# Fitting a nanobody to a lipoyl-binding domain

How does a binder grip a surface where oily side chains sit among acids and amides? It must cover the nonpolar groups without stranding polar ones, which give up water on binding. Our example is a site on a lipoyl-binding domain-containing protein from Chryseobacterium, formed from strands, loops and a short helical stretch.

Target sequence: MKIEEIRIPSMMGENVKVKKWYVKNNEMVKKNSLLVEIESGDFDMEINSNYSGKLKILLQEDSYGKTNDVLCTITY

Starting nanobody: QVQLQESGGGLVQAGGSLRLSCAASGNTSGIQAMGWYRQAPGKEREFVAGIKRTKANDADSVKGRFTISRDNAKNTVYLQMNSLKPEDTAVYYCAALSRIGVDMYWGQGTQVTVSS

Modelled complex:
Amino acid sequence: MKIEEIRIPSMMGENVKVKKWYVKNNEMVKKNSLLVEIESGDFDMEINSNYSGKLKILLQEDSYGKTNDVLCTITY
Amino acid sequence: QVQLQESGGGLVQAGGSLRLSCAASGNTSGIQAMGWYRQAPGKEREFVAGIKRTKANDADSVKGRFTISRDNAKNTVYLQMNSLKPEDTAVYYCAALSRIGVDMYWGQGTQVTVSS
């Protein structure tokens, strides 16, 4: 059993809003599934899963995070 | 794999300009954003500017002086650096951000030296 952490990339900076989750906490997701959209000012990014497994959301929709904060984990 | 190749670095006097280029090759289909980072001697690598198709994000320290742009047809990003200062001296790295797991790919870097 392995845990993948998906973190806010440094390209997004230090004031990053979680705009929308397209999946639910504890959902089984597939590799390449669209997970979340995050934004910083006018700059937005979509993040897809790199593994198939169980998703745990650590930063909720409409909350703010910064570079290297964990958005979610995939247990696979 | 994605390969990134930087060019355009060099020596320039303070107040001058340089234009950096970064060409991406290989499997670029998952790349959602590209950008530039820099690392001065004795310092950590820091974000300079990034771009996704139509939108850019610049670091405060270079805002108004540096402009990032992209030629999507060529998978190439450019960094136009104006009003250069000695504090801009660093190795500049091209970076590409995958939408898959937010994996980051890096170039080998290009030296920019700004003399007073």

Residues are numbered sequentially along each chain, not by an antibody convention. All structures and outcomes here are computed, and none is a laboratory measurement. Each candidate makes one change to the parent sequence, the best design so far, and is compared with it.

## Asn57 to Ile

The Asn57 to Ile variant looks like a worse binder than the parent sequence in the prediction. Asn57, in CDR2, hydrogen-bonds to the backbone of target Met11 and rests against target Phe43. Isoleucine keeps the ring contact but has no polar group to supply the bond, which probably explains the loss.

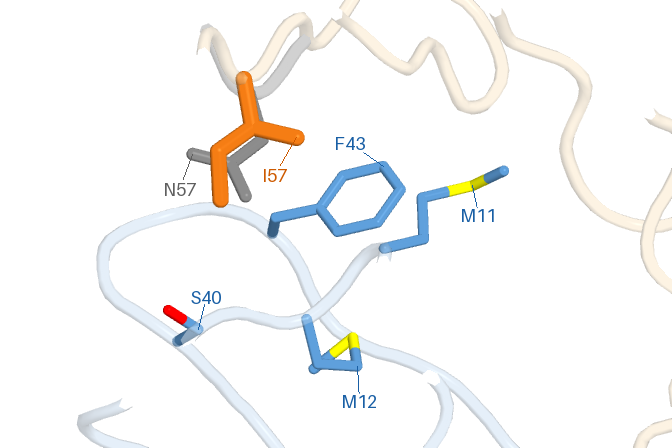
Asn57 to Ile near target Met11 and Phe43, with the old side chain gray, the new one orange and target residues blue. These views use one predicted model apiece and draw its polar contacts as dashes; the description keeps to bonds found in a majority of the models.

## Ile100 to Phe

Predicted binding deteriorates sharply after Ile100 changes to Phe. This CDR3 side chain trades target Asn50 for Asn32 while keeping Asn48, and binder Asp103 comes near the like-charged target Glu4. A broad, rigid ring may fit poorly among these amides.

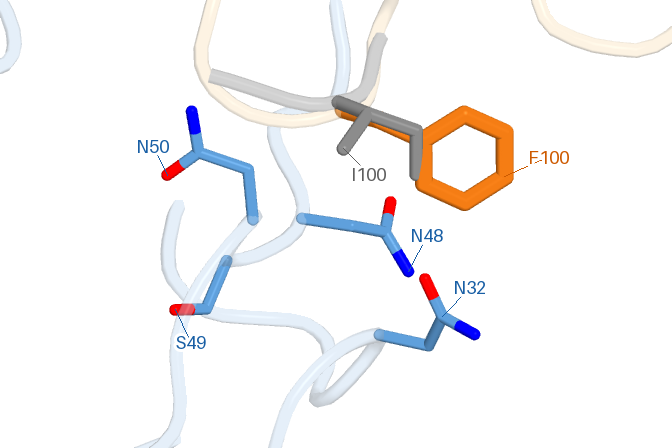
Ile100 to Phe, with target Asn32, Asn48 and Asn50.

## Val102 to Pro

Changing CDR3 Val102 to Pro loosens the modelled hold. Proline retains target Pro9 and Ile47 and adds Met45. Elsewhere, binder Gln32 loses its hydrogen bond to the target Glu46 backbone, and framework residues Tyr37 and Phe47 stop packing against target Ser10 and Met11, respectively. Proline's constrained backbone may shift how the nanobody sits.

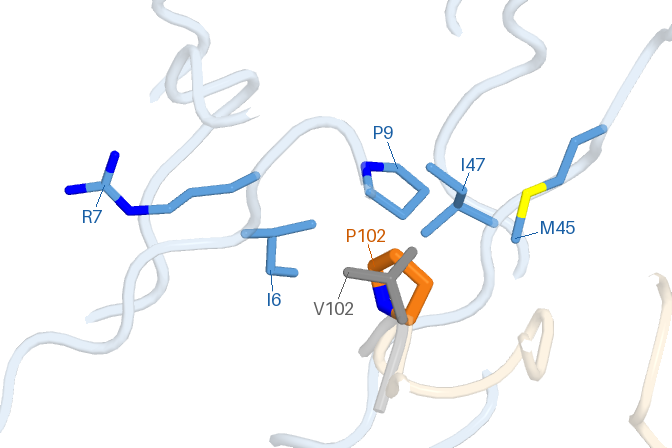
Val102 to Pro, with target Pro9, Met45 and Ile47.

## Gly50 to Ile

In the Gly50 to Ile variant, the computed interaction is weakened. Glycine in CDR2 only grazes target Met11 and Phe43. Isoleucine presses against both, but binder Lys55 loses its packing against target Asp42. The added bulk may displace the loop.

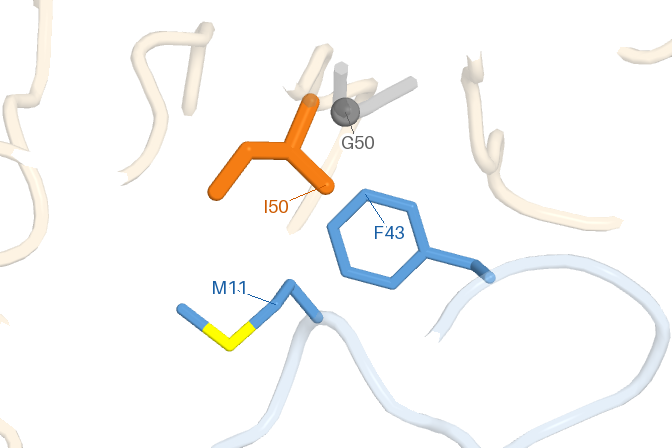
Gly50 to Ile, with target Met11 and Phe43.

## Lys52 to Arg

For Lys52 to Arg, the prediction is a large loss of affinity. Both side chains reach from CDR2 to target Phe43, but arginine misses lysine's salt bridge with target Asp44, and binder Asn57 loses its backbone bond to target Met11. The charge is conserved, so the difficulty is probably placing the larger head group in these surroundings.

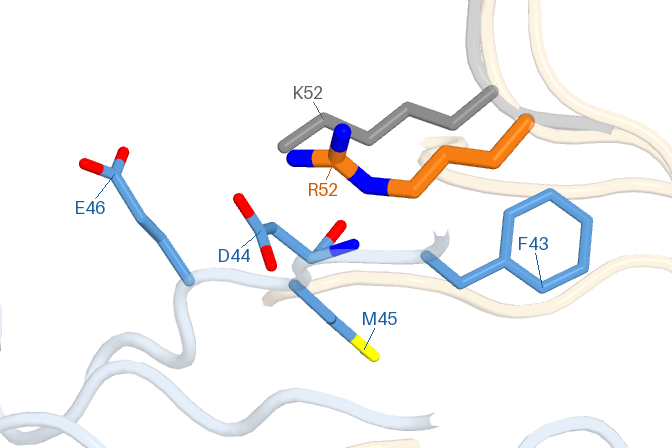
Lys52 to Arg, with target Phe43 and Asp44.

## Gly101 to Leu

Gly101 to Leu is a major predicted setback. Glycine in CDR3 forms a main-chain hydrogen bond with target Asn48, whereas leucine makes no lasting contact. Binder Gln32 also lets go of target Met45 and Glu46, and binder Lys55 of target Asp42. Such close backbone pairing may leave no room for a side chain.

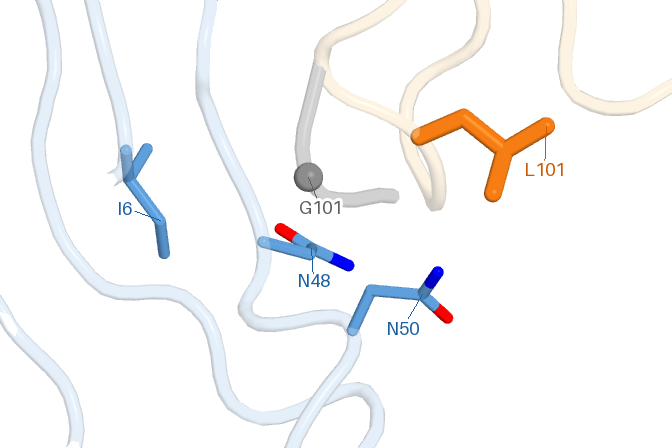
Gly101 to Leu, with target Ile6, Asn48 and Asn50.

## Ile100 to Leu

The Ile100 to Leu variant is predicted to bind about as well as the parent sequence, which stays in place. Leucine exchanges target Asn48 and Asn50 for Asn32, binder Arg99 loses a hydrogen bond to target Asn48, and binder Asp103 again approaches target Glu4. Phenylalanine also leaves Asn50 and brings the acids together, so its penalty more likely reflects size or shape.

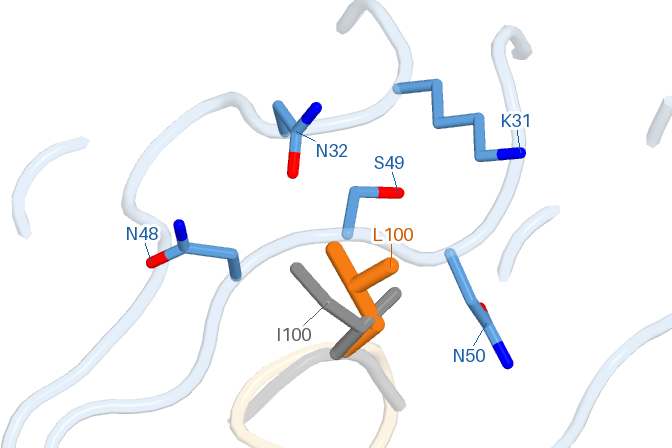
Ile100 to Leu, with target Asn32, Asn48 and Asn50.

## Leu97 to Ser

Expected binding falls steeply when Leu97 becomes Ser. Leucine in CDR3 nestles against target Pro9, Met11 and Met45. With serine, the model cannot settle on a reliable arrangement, so the new contacts are unknown. A small hydroxyl side chain is presumably a poor cover for this oily patch.

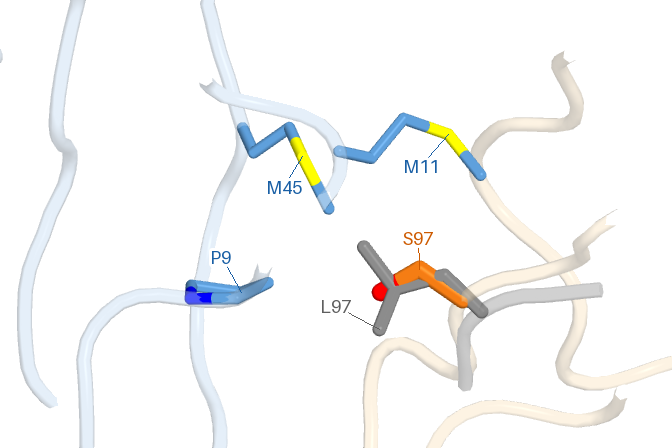
Leu97 to Ser, with target Pro9, Met11 and Met45.

## Ile51 to Leu

Changing Ile51 to Leu makes the predicted grip much looser. This CDR2 residue goes from brushing target Phe43 to having no persistent contact. Binder Val102 gains target Ile6 and Met45, but binder Asn57 loses its bond to target Met11. The effect is probably indirect, with isoleucine's branching helping to shape the loop.

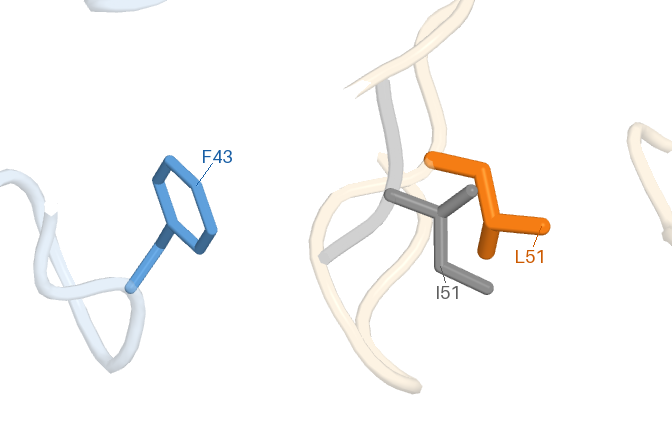
Ile51 to Leu, with target Phe43.

## Gly101 to Met

In the Gly101 to Met variant, the modelled interaction is greatly weakened. Where glycine pairs with the target Asn48 backbone, methionine yields no trustworthy placement. Branched and flexible side chains both fare badly, suggesting a need for glycine's smallness or backbone freedom.

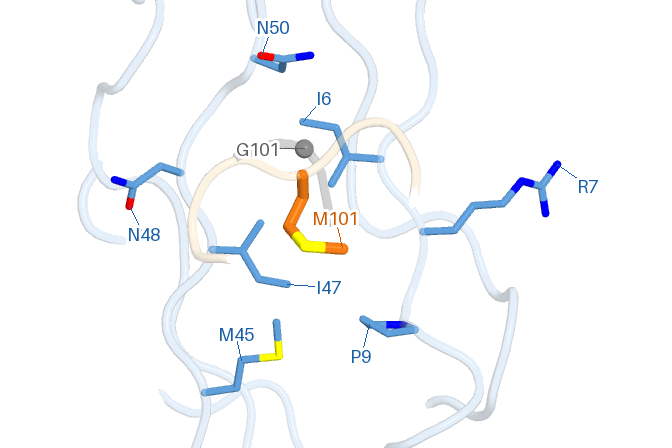
Gly101 to Met, with target Ile47, Asn48 and Asn50.

## Ala33 to Asp

For Ala33 to Asp, the predicted outcome is a large drop in affinity. Alanine in CDR1 lightly touches target Met11, Phe43 and Met45, while aspartate lies against Phe43 alone. Binder Lys52 and Val102 gain packing, but binder Gln32 and Asn57 lose their hydrogen bonds and binder Phe47 leaves target Met11. Burying a carboxylate among nonpolar groups is the likely cost.

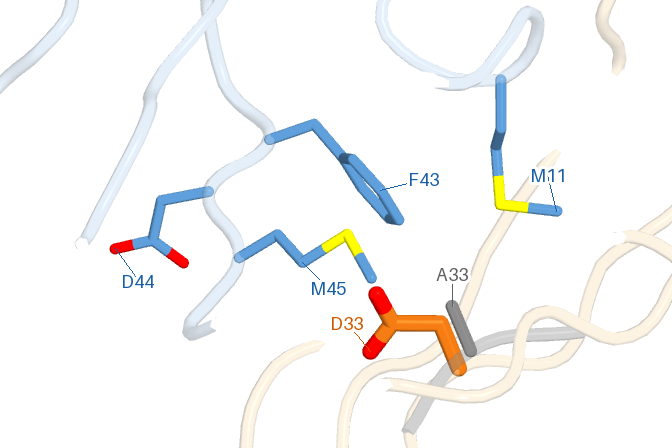
Ala33 to Asp, with target Met11, Phe43 and Met45.

## Lys52 to Leu

Lys52 to Leu is a predicted setback, though milder than arginine. Leucine keeps target Phe43 and adds Met12, and binder Lys55 also reaches Phe43. This extra packing apparently does not repay the loss of a polar partner for target Asp44.

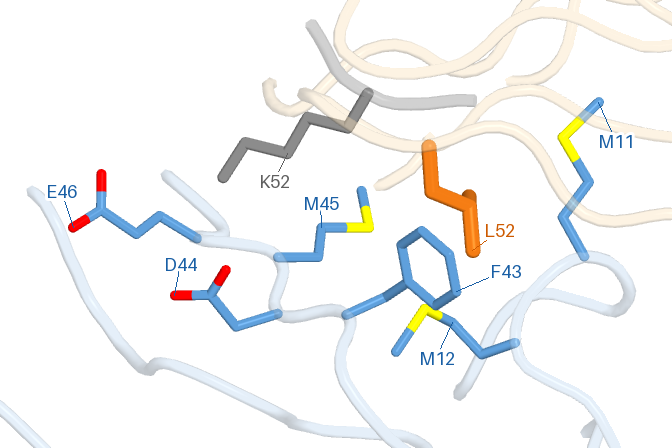
Lys52 to Leu, with target Met12, Phe43 and Asp44.

## Asn57 to Arg

The Asn57 to Arg variant is predicted to be a better binder and becomes the parent sequence. Like asparagine, and unlike isoleucine, arginine both hydrogen-bonds to the target Met11 backbone and lies against Phe43. These shared contacts do not explain the gain, though a cation may suit an aromatic ring with acidic neighbors.

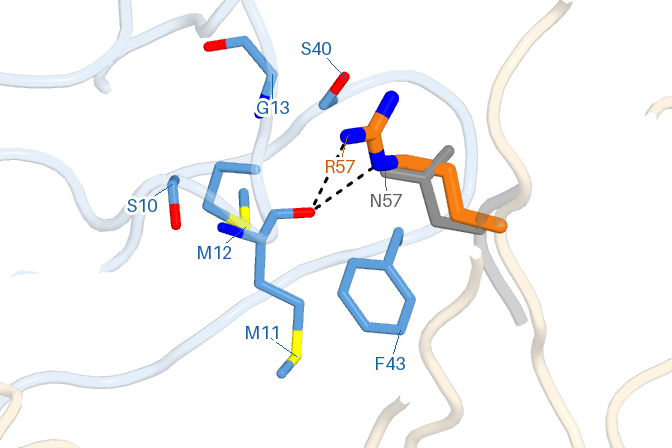
Asn57 to Arg, with target Met11, Met12 and Phe43.

## Ala56 to Thr

Computed binding improves after Ala56 changes to Thr, so threonine is carried forward with Arg57. Alanine at this CDR2 position has no regular target contact, and threonine only skims target Phe43. That is too little to explain the gain, which may come from a steadier loop.

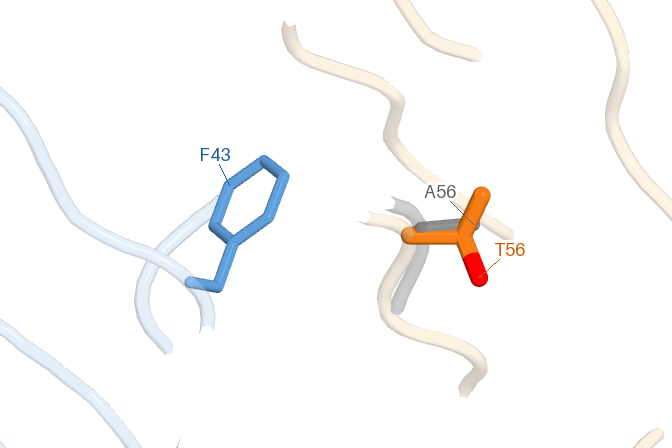
Ala56 to Thr, with target Phe43.

## Val102 to Ala

Changing Val102 to Ala tightens the predicted hold, and alanine joins the parent sequence. It keeps target Pro9 and Ile47, while binder Tyr37 packs against target Ser10 and binder Met104 against target Met11. The gain comes although binder Lys52 loses its salt bridge, binder Arg57 loses a contact with target Met12, and binder Asp103 nears target Glu4. A smaller side chain without proline's constraint may let the neighbors settle closer.

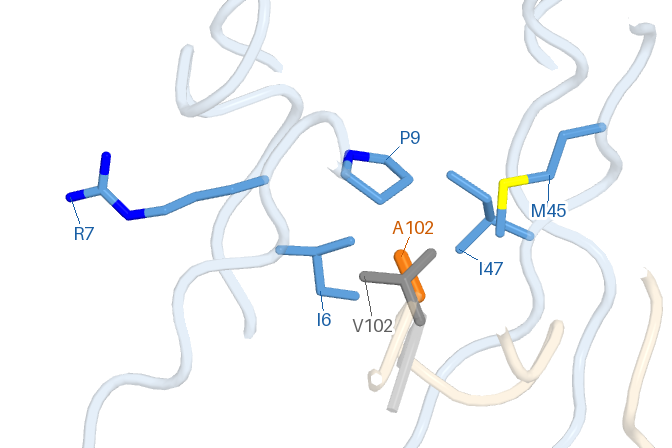
Val102 to Ala, with target Pro9 and Ile47.

## Lys52 to Arg in the current parent

In this Lys52 to Arg variant, the predicted interaction is preserved, and lysine stays. Lysine now touches target Phe43 and hydrogen-bonds to the Asp44 backbone. Arginine does both, and adds packing and a salt bridge with Asp44, for no net gain. The same change is costly in the starting design, where it misses Asp44, so its effect evidently depends on the surrounding residues.

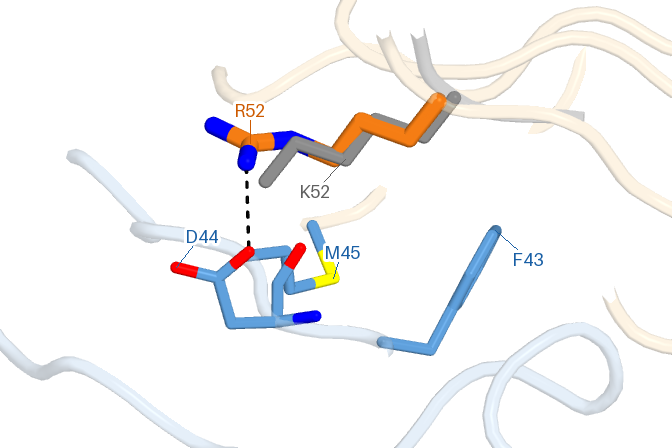
Lys52 to Arg, with target Phe43, Asp44 and Met45.

## Leu97 to Phe

For Leu97 to Phe, the model predicts a loss of affinity. The ring keeps target Pro9 and Met45 but misses Met11. Binder Met104 also leaves target Met11 and binder Ala102 leaves target Pro9, although binder Arg57 gains a bond to the target Met12 backbone. Taken with serine, this suggests that the patch needs both nonpolar character and the right shape.

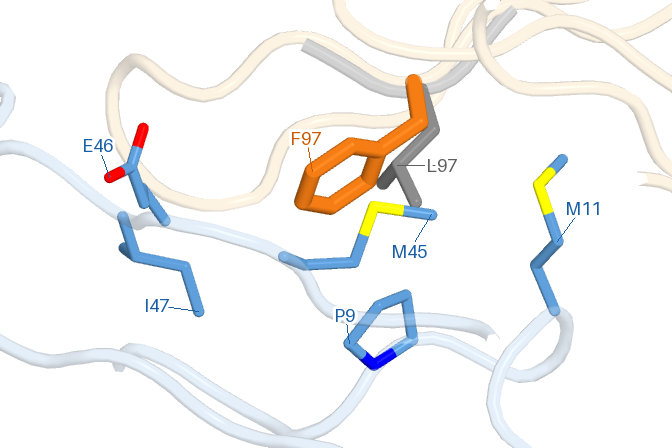
Leu97 to Phe, with target Pro9, Met11 and Met45.

## What this target wants

The best design carries Ala56 to Thr, Asn57 to Arg and Val102 to Ala. It is predicted to bind far better than the starting nanobody, with a confidently modelled interface.

Final sequence: QVQLQESGGGLVQAGGSLRLSCAASGNTSGIQAMGWYRQAPGKEREFVAGIKRTKTRDADSVKGRFTISRDNAKNTVYLQMNSLKPEDTAVYYCAALSRIGADMYWGQGTQVTVSS

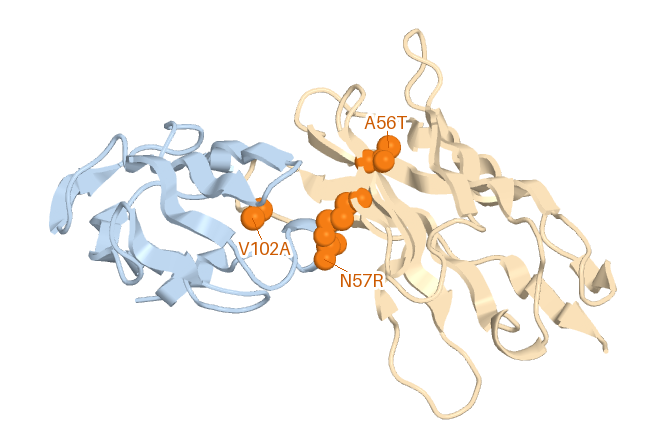
The whole final complex, with the target pale blue, the binder pale orange and the changed side chains as orange spheres.

The predictions favor a fitted nonpolar cover for target Pro9, Met11, Met45 and Ile47. On the binder, this means leucine at 97 and alanine at 102, supported by Phe47 and Met104. They favor glycine at 101 for backbone pairing with target Asn48, and an aliphatic residue at 100.

Around target Phe43, they favor binder side chains that both pack and donate hydrogen bonds: arginine at 57 toward the target Met11 backbone, and lysine at 52 toward target Asp44, with threonine at 56 alongside. Binder Gln32, Tyr37 and Arg99 add polar links to target Glu46, Ser10 and Asn48, though their own positions are untested.

On the binder, the predictions argue against bulk at 50 and 101, aromatic rings at 97 and 100, serine at 97, proline at 102, an acid at 33, leucine at 51, and purely nonpolar side chains at 52 and 57. Extra contact at one position helps little when it unseats the neighbors.